Designing a minibinder for 3-hydroxyacyl-CoA dehydrogenase

The target is 3-hydroxyacyl-CoA dehydrogenase from Micrococcaceae.

Target sequence: MRALARTIAQAAVEVLAGTRPVQQLSRTLDPGCLAALQHRAALTRAHAASVQGGQSRLHRSPMVRSVHLCAVTDGVYEASLVVSEELRSRAVAMRLEGNNGAWKVTALEIG

Starting binder: GPEEARELKKSQETAHLVKVAIRHLKKRASKDSKEEMIKIIKENIQHLENAFEESLIITDEMISDYKELKRMLKAVQ

This is the structural model for those sequences.
Amino acid sequence: MRALARTIAQAAVEVLAGTRPVQQLSRTLDPGCLAALQHRAALTRAHAASVQGGQSRLHRSPMVRSVHLCAVTDGVYEASLVVSEELRSRAVAMRLEGNNGAWKVTALEIG
Amino acid sequence: GPEEARELKKSQETAHLVKVAIRHLKKRASKDSKEEMIKIIKENIQHLENAFEESLIITDEMISDYKELKRMLKAVQ
């Protein structure tokens, strides 16, 4: 579970950074989380384009610095992560639910 | 000094982690069971209490997050 949470958090931050297409998370995030992430990524991209003409913004992949995992009940985990980028860190909170042998993110908050 | 800057960064990251967790919990307050909420609130209180013991720097945001978590715990119980 820890490795899955790390992978999702890193990928989600990469989507916000514009280095990963949101569709790569379509099987992992529930539709609500996917739509919210996509919308936020679009706002971030529009803002970047309006400032300084949209020059290259990223030099390195985000790195997960810490993972706190809580088994809330059978088939439910809550994870809190710190993901570092070159000049800042982002906090991520997620709810992971297991159903029929598959795990999905059903709530996602990124700082 | 460099040591103080490192401690401040660590304290700021802990505060940010807990702040995002509080926002996450508030969005789920009508969906999650009382027992689930209590468990997650207590985990985040423990994160801050550990940081208070280990860090030389306690920020206003850490104190604010701690007070909010205590309030949320009382409201759920």
């Amino acid at each position: 579970m820890r490795a899955l949470a790390r992978t999702i958090a890193q990928a989600a931050v990469e989507v916000l950074a514009g280095t990963r297409p949101v569709q790569q998370l379509s099987r992992t995030l529930d539709p609500g989380c996917l739509a919210a992430l996509q919308h936020r990524a679009a706002l971030t991209r529009a803002h970047a384009a309006s400032v300084q003409g949209g020059q290259s913004r990223l030099h390195r992949s985000p790195m997960v610095r810490s993972v706190h995992l809580c088994a809330v009940t059978d088939g439910v985990y809550e994870a809190s992560l710190v993901v570092s980028e070159e000049l800042r860190s982002r906090a991520v909170a997620m709810r992971l639910e297991g159903n029929n042998g598959a795990w999905k993110v059903t709530a996602l908050e990124i700082g | 000094g460099p040591e103080e800057a490192r401690e401040l960064k660590k304290s700021q990251e802990t505060a940010h982690l807990v702040k995002v967790a509080i926002r996450h919990l508030k969005k789920r307050a009508s969906k999650d069971s009382k027992e689930e909420m209590i468990k997650i609130i207590k985990e985040n209180i423990q994160h801050l209490e550990n940081a208070f013991e280990e860090s030389l720097i306690i920020t206003d945001e850490m104190i604010s997050d701690y007070k909010e978590l205590k309030r949320m715990l009382k409201a759920v119980q």

All structures and binding outcomes here are computed predictions, not measurements.

1. Problem: Does the binder mutation Arg28→Trp improve predicted binding over the starting design, our first reference? Solution: No, predicted binding declines sharply. Arg28, on the binder's first helix, rests against the target's Arg95 and Ala107. Tryptophan removes the like-charge pairing with Arg95, yet the design has no reliable modelled placement, so poor fit of the bulky ring is only a guess.

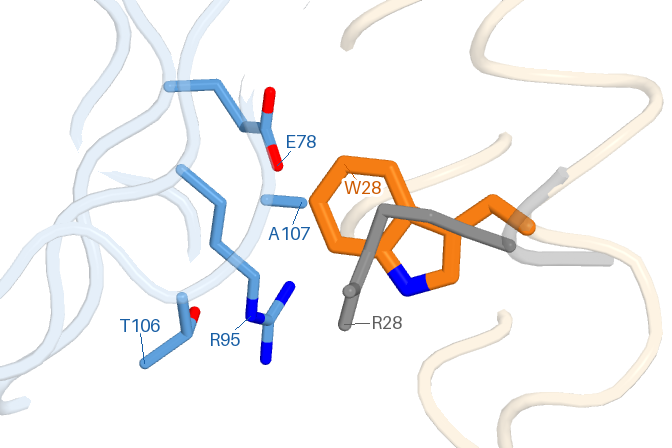
Arg28→Trp overlaid on the reference pose near target Glu78, Arg95 and Ala107, with the old side chain gray, the new one orange and target residues blue. The close-ups each come from a single predicted structure, whose polar contacts are dashed; the text counts only contacts that most of the models share.

2. Problem: Does the His47→Ile design retain less predicted affinity than the reference? Solution: No, it is predicted to hold far more. Both side chains reach from the binder's second helix to the target's His68. The partner is unchanged, but a nonpolar isoleucine may cover that ring better than a polar histidine does. This design becomes the reference.

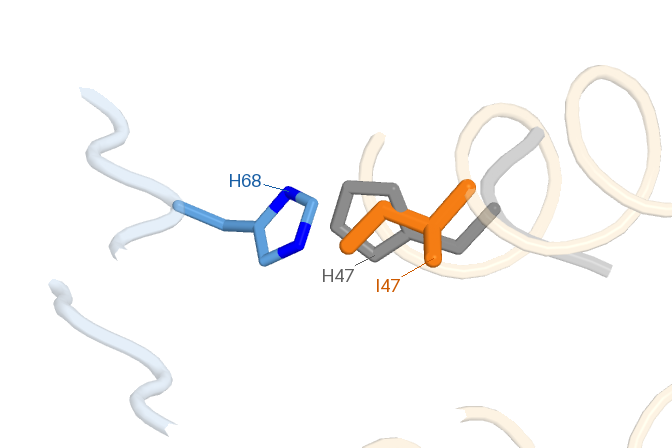
His47→Ile beside target His68.

3. Problem: Is Val20→Arg expected to give a stronger binder, a weaker binder or no change? Solution: A much weaker binder, by prediction. Val20, on the first helix, sits against the target's Ala91 and Glu109. Arginine could in principle pair with that glutamate, but no dependable complex emerges. The spot probably lacks room for a long side chain.

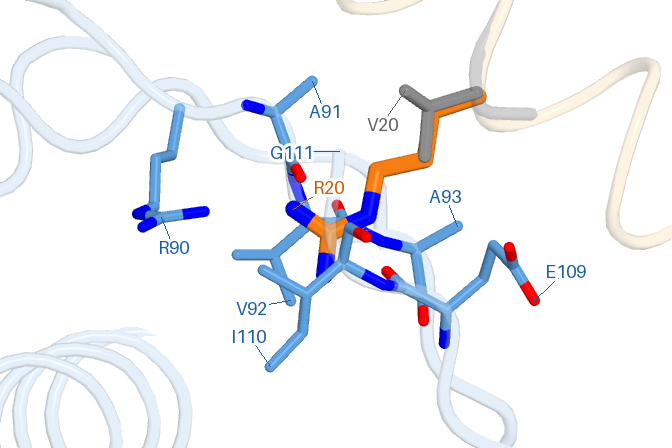
Val20→Arg overlaid on the reference pose near target Ala91, Ala93 and Glu109.

4. Problem: Does Val20→Met reduce the binder's computed affinity? Solution: Yes, it falls steeply in the model. Methionine keeps the target's Ala91 but trades Glu109 for Gly111. Nearby, binder His16 loses its packing against target Gly111, as does binder Arg23 against target Glu109. Being nonpolar is apparently not enough, as the extra length seems to disturb the neighbors.

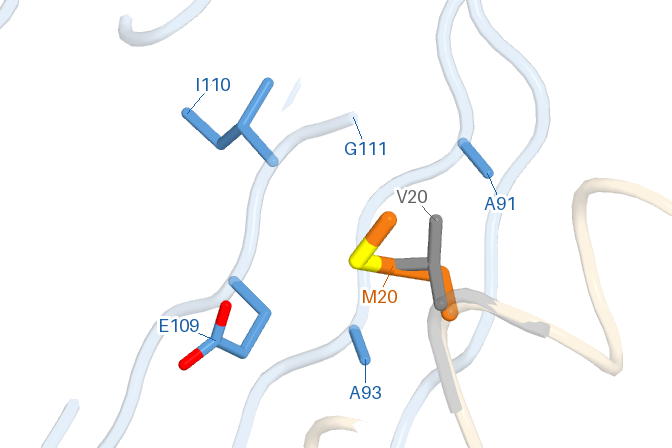
Val20→Met with target Ala91, Glu109 and Gly111.

5. Problem: Is Ile40→Glu positive, negative or null for predicted affinity? Solution: Strongly negative, most likely. Ile40, on the second helix, lies against the target's Val72 and Glu78. The glutamate design cannot be placed with confidence. Plausibly it gives up nonpolar packing on the valine while bringing two negative charges together.

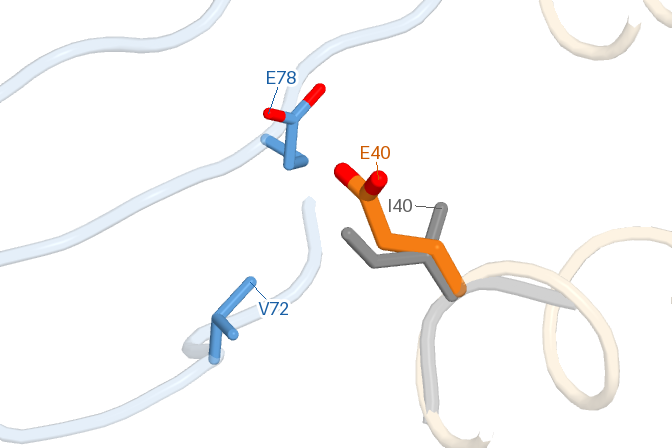
Ile40→Glu overlaid on the reference pose near target Val72 and Glu78.

6. Problem: Is the target predicted to be bound less tightly after Glu43→Ser? Solution: No, the prediction is for much tighter binding. Both residues touch the target's Cys70 from the second helix, and binder His16 loses its contact with target Arg90, so the contacts do not explain the gain. A small, neutral side chain may be easier to bury than a charged one. The mutation joins Ile47 in the reference.

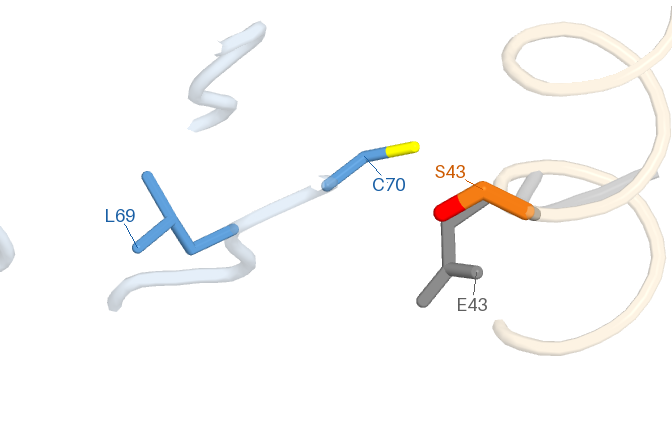
Glu43→Ser with target Leu69 and Cys70.

7. Problem: Compared with this reference, does His16→Asn improve modelled binding? Solution: No, modelled binding is on a par. His16, on the first helix, leans on the target's Ala91 and Gly111, whereas asparagine only grazes Ala91. The ring's contacts seem to contribute little. The reference keeps histidine.

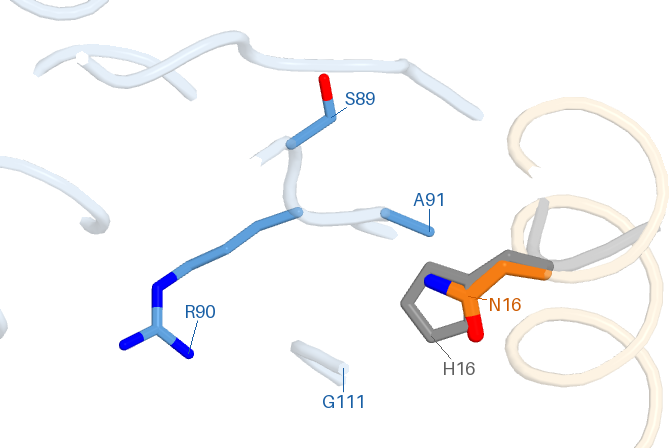
His16→Asn with target Ser89, Arg90, Ala91 and Gly111.

8. Problem: Does the Gln12→Ile design retain less computed affinity? Solution: No, it is predicted to retain about the same. Neither side chain makes lasting contact with the target from this first-helix position, so the added nonpolar surface presumably has nothing to cover. Gln12 stays.

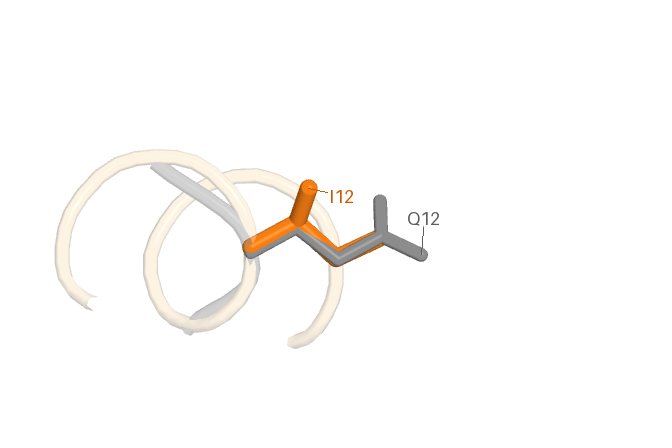
Gln12→Ile, with no target residue close enough to draw.

9. Problem: Which bin does Val20→Lys fall into: predicted stronger, weaker or unchanged? Solution: Predicted much weaker. Valine's fit against the target's Ala91 and Glu109 gives way to a complex of uncertain geometry. Lysine, arginine and methionine differ in chemistry but are all longer than valine, which points to size as the shared trouble.

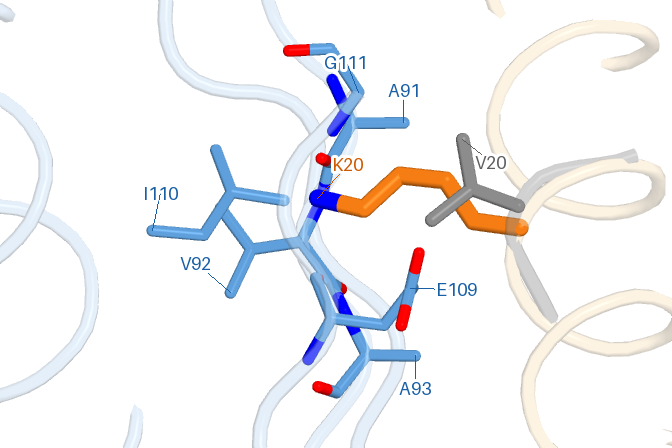
Val20→Lys overlaid on the reference pose near target Ala91, Ala93 and Glu109.

10. Problem: With Ser43 and Ile47 in the binder, does Arg28→Trp reduce predicted affinity? Solution: Yes, the predicted drop is large. The binder shifts, and tryptophan meets the target's Ser66 and Val82 instead of arginine's partners, Arg95 and Ala107. Binder Glu13, His16 and Leu17 lose their packing against target Val82, Ala91 and His68, respectively. This suggests the original arrangement accommodates the ring poorly.

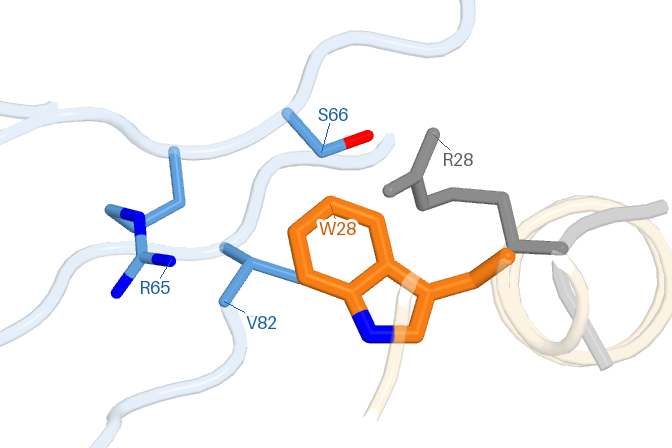
Arg28→Trp near target Arg65, Ser66 and Val82, with the reference binder overlaid on the new pose.

11. Problem: How does Leu17→Ser rate for expected affinity: positive, negative or null? Solution: Most likely very negative. Leu17, on the first helix, nestles among the target's His68, Ser80, Leu81 and Val82. Serine merely brushes this patch and is probably too small and polar to cover it. A new salt bridge between binder Arg28 and target Glu78 does not make up the difference.

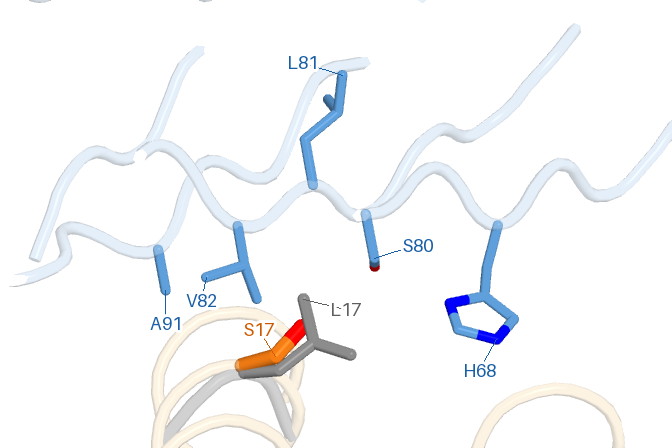
Leu17→Ser with target His68, Ser80, Leu81 and Val82.

12. Problem: Will the modelled binder hold the target less tightly after Arg28→Tyr? Solution: Yes, far less tightly in the prediction. Arginine lies along the target's Arg95 and Ala107, while the tyrosine design yields no trustworthy placement. As with tryptophan, a rigid aromatic ring may be a poor substitute for a flexible, positive side chain.

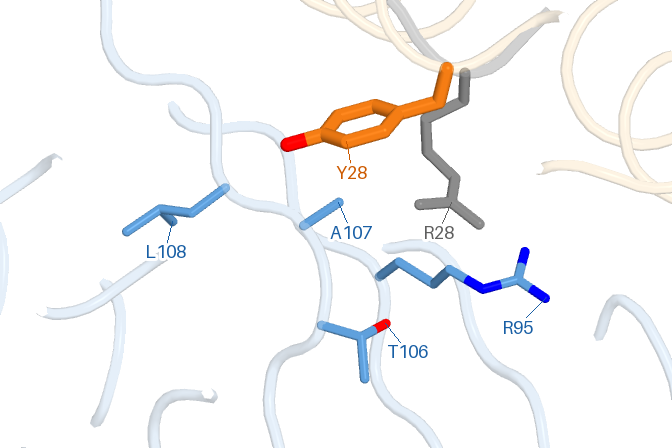
Arg28→Tyr overlaid on the reference pose near target Arg95, Ala107 and Leu108.

13. Problem: Does Asp32→Leu improve predicted binding over the reference? Solution: Yes, predicted binding improves. Asp32, in a binder loop, forms a salt bridge with the target's Arg95 but also sits near its negative Glu78. Leucine only skims Arg95. Binder Arg28 now forms a salt bridge with Glu78 and stops packing against Arg95, while binder His24 exchanges its hydrogen bond to Glu78 for contact with target Leu108. The benefit probably comes more from removing a charge than from leucine's own packing. Leu32 is carried into the reference.

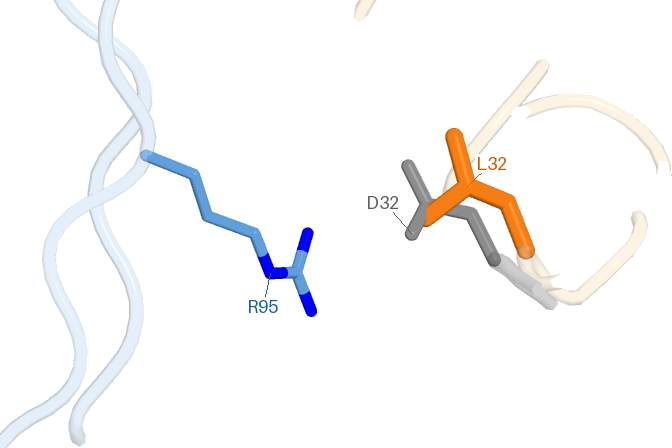
Asp32→Leu beside target Arg95.

14. Problem: Does the His24→Tyr design keep less predicted affinity than the reference? Solution: Yes, it is predicted to keep less. His24, on the first helix, contacts the target's Ala93, Ala107, Leu108 and Glu109. Tyrosine retains these, adds target Met94 and hydrogen-bonds to the backbone of target Arg95 and Ala107. However, binder Arg23 and Arg28 lose their packing against target Glu109 and Ala107, respectively. The larger ring may cost its neighbors more than it gains.

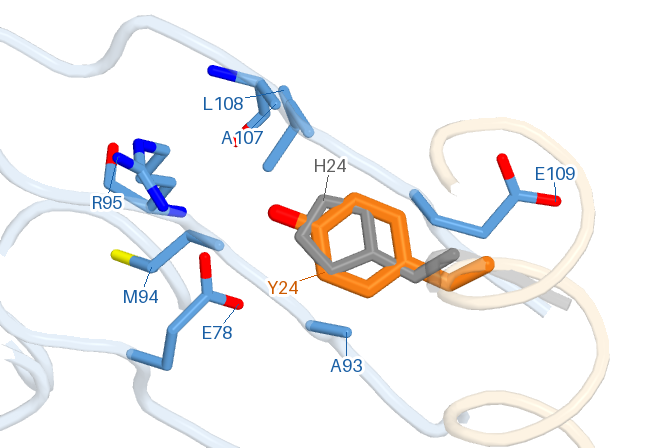
His24→Tyr with target Ala93, Met94, Arg95, Ala107 and Glu109.

15. Problem: Does His24→Lys sort as a stronger, weaker or unchanged binder in the prediction? Solution: It is computed to be far weaker. Lysine keeps most of histidine's partners, though not target Leu108, and reaches target Met94 and Arg95. It also forms a salt bridge with target Glu78, while binder Arg28 loses its own. The two positive side chains may be competing for the same glutamate.

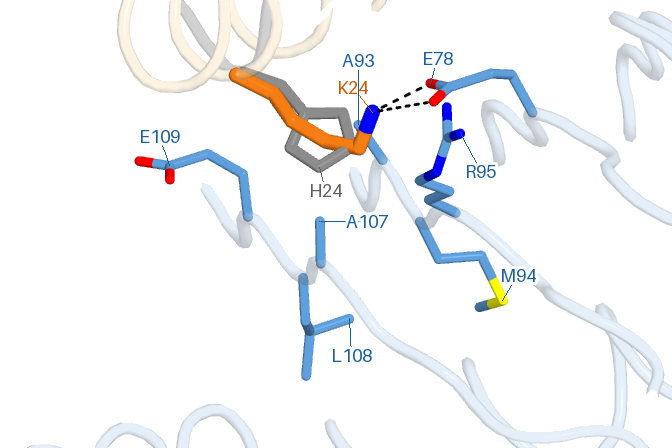
His24→Lys with target Glu78, Ala93, Arg95 and Leu108.

16. Problem: Does Arg28→Asp lower the expected affinity? Solution: Yes, the computed loss is large. In this reference, Arg28 pairs with the target's Glu78 and touches Ala107. Aspartate might seem suited to the nearby target Arg95, but the model settles on no convincing complex. A short acid would probably repel Glu78 and give up arginine's reach.

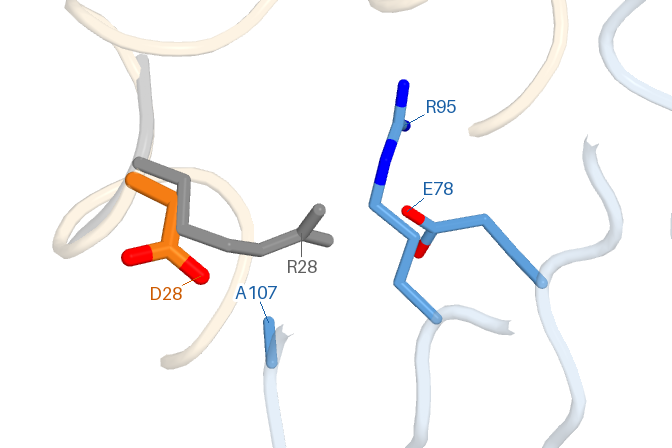
Arg28→Asp overlaid on the reference pose near target Glu78, Arg95 and Ala107.

17. Problem: Is Leu17→His positive, negative or null for modelled affinity? Solution: Strongly negative, most likely. Histidine still meets the target's His68, Ser80 and Val82, but loses Leu81. Together with the serine result, this suggests that the patch needs leucine's nonpolar character and shape as well as its bulk.

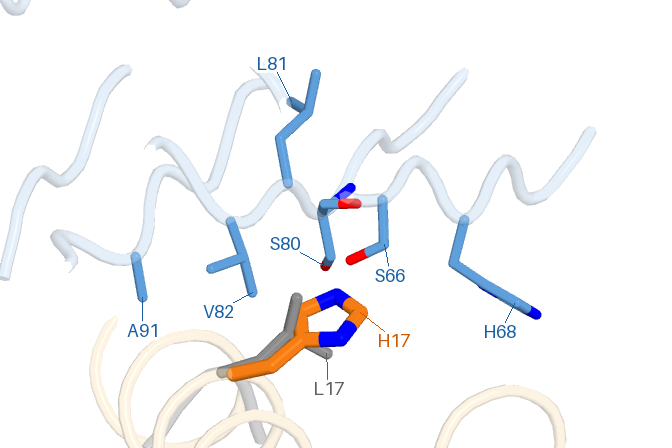
Leu17→His with target His68, Ser80, Leu81 and Val82.

18. Problem: Is the target expected to be held less tightly after Glu36→Arg? Solution: Yes, predicted binding is much looser. Glu36, on the second helix, touches the target's Val72 and forms a salt bridge with its Arg95. Arginine keeps the Val72 contact but turns attraction into repulsion, the likely cause. Binder His24 also regains its hydrogen bond to target Glu78 and parts from Leu108.

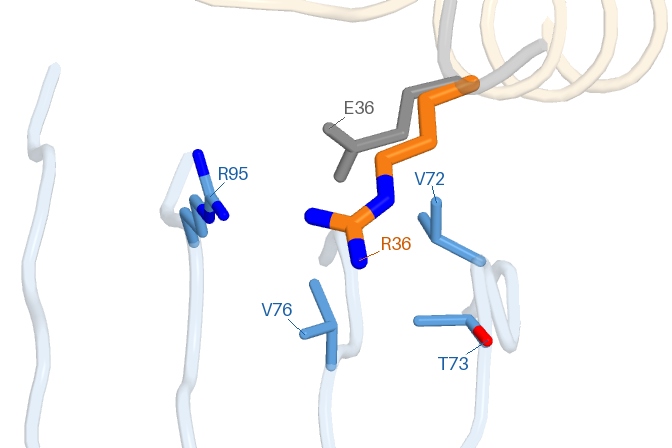
Glu36→Arg with target Val72, Val76 and Arg95.

19. Problem: With Leu32 now in the binder, does Arg28→Trp improve predicted binding? Solution: No, predicted binding declines, though by a smaller margin than against earlier references. Tryptophan keeps contact with the target's Ala107 but cannot form the salt bridge to Glu78. Binder His24 hydrogen-bonds to that glutamate and loses target Leu108. Escaping the repulsion from target Arg95 apparently does not repay the loss of arginine.

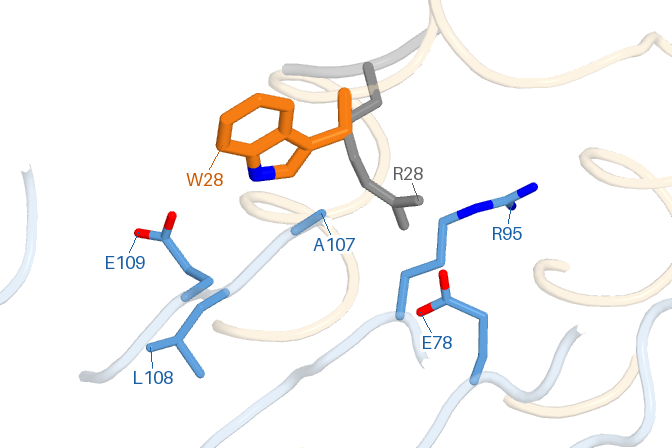
Arg28→Trp with target Glu78, Arg95 and Ala107.

The best design overall carries Asp32→Leu/Glu43→Ser/His47→Ile. It is predicted to bind far better than the start, with a confidently modelled interface.

Final binder: GPEEARELKKSQETAHLVKVAIRHLKKRASKLSKEEMIKIIKSNIQILENAFEESLIITDEMISDYKELKRMLKAVQ

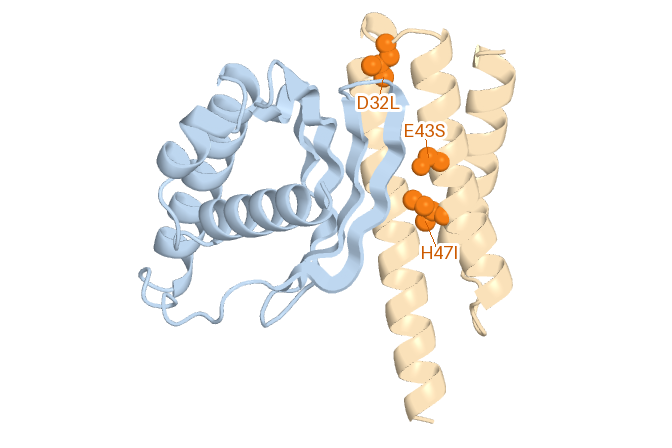
The final complex, with the target pale blue, the binder pale orange and the side chains that differ from the start as orange spheres.

What does this target want from a binder? The predictions favor two helices laid across its strands. On the binder's first helix, they favor nonpolar Leu17 against target Leu81 and Val82, compact Val20 against target Ala91, and the modest ring of His24 by target Ala93 and Ala107. Long, positive Arg28 outranks every replacement tried and pairs with target Glu78 in the final model. Binder Glu13 hydrogen-bonds to target Ser89, and binder Arg23 and Lys27 pair with target Glu109, but their importance is untested.

On the second helix, the predictions favor negative Glu36 near target Arg95, nonpolar Ile40 on target Val72, small Ser43 on target Cys70 and nonpolar Ile47 on target His68. In the loop, uncharged leucine is preferred to aspartate at 32. Binder positions 12 and 16 each tolerate the one mutation tried.

The predictions argue against polar residues at binder position 17, long side chains at 20, tyrosine or lysine at 24, aromatics at 28, acids at 28 or 40, and a positive charge at 36. They also suggest judging any new hydrogen bond or salt bridge alongside the contacts its neighbors lose.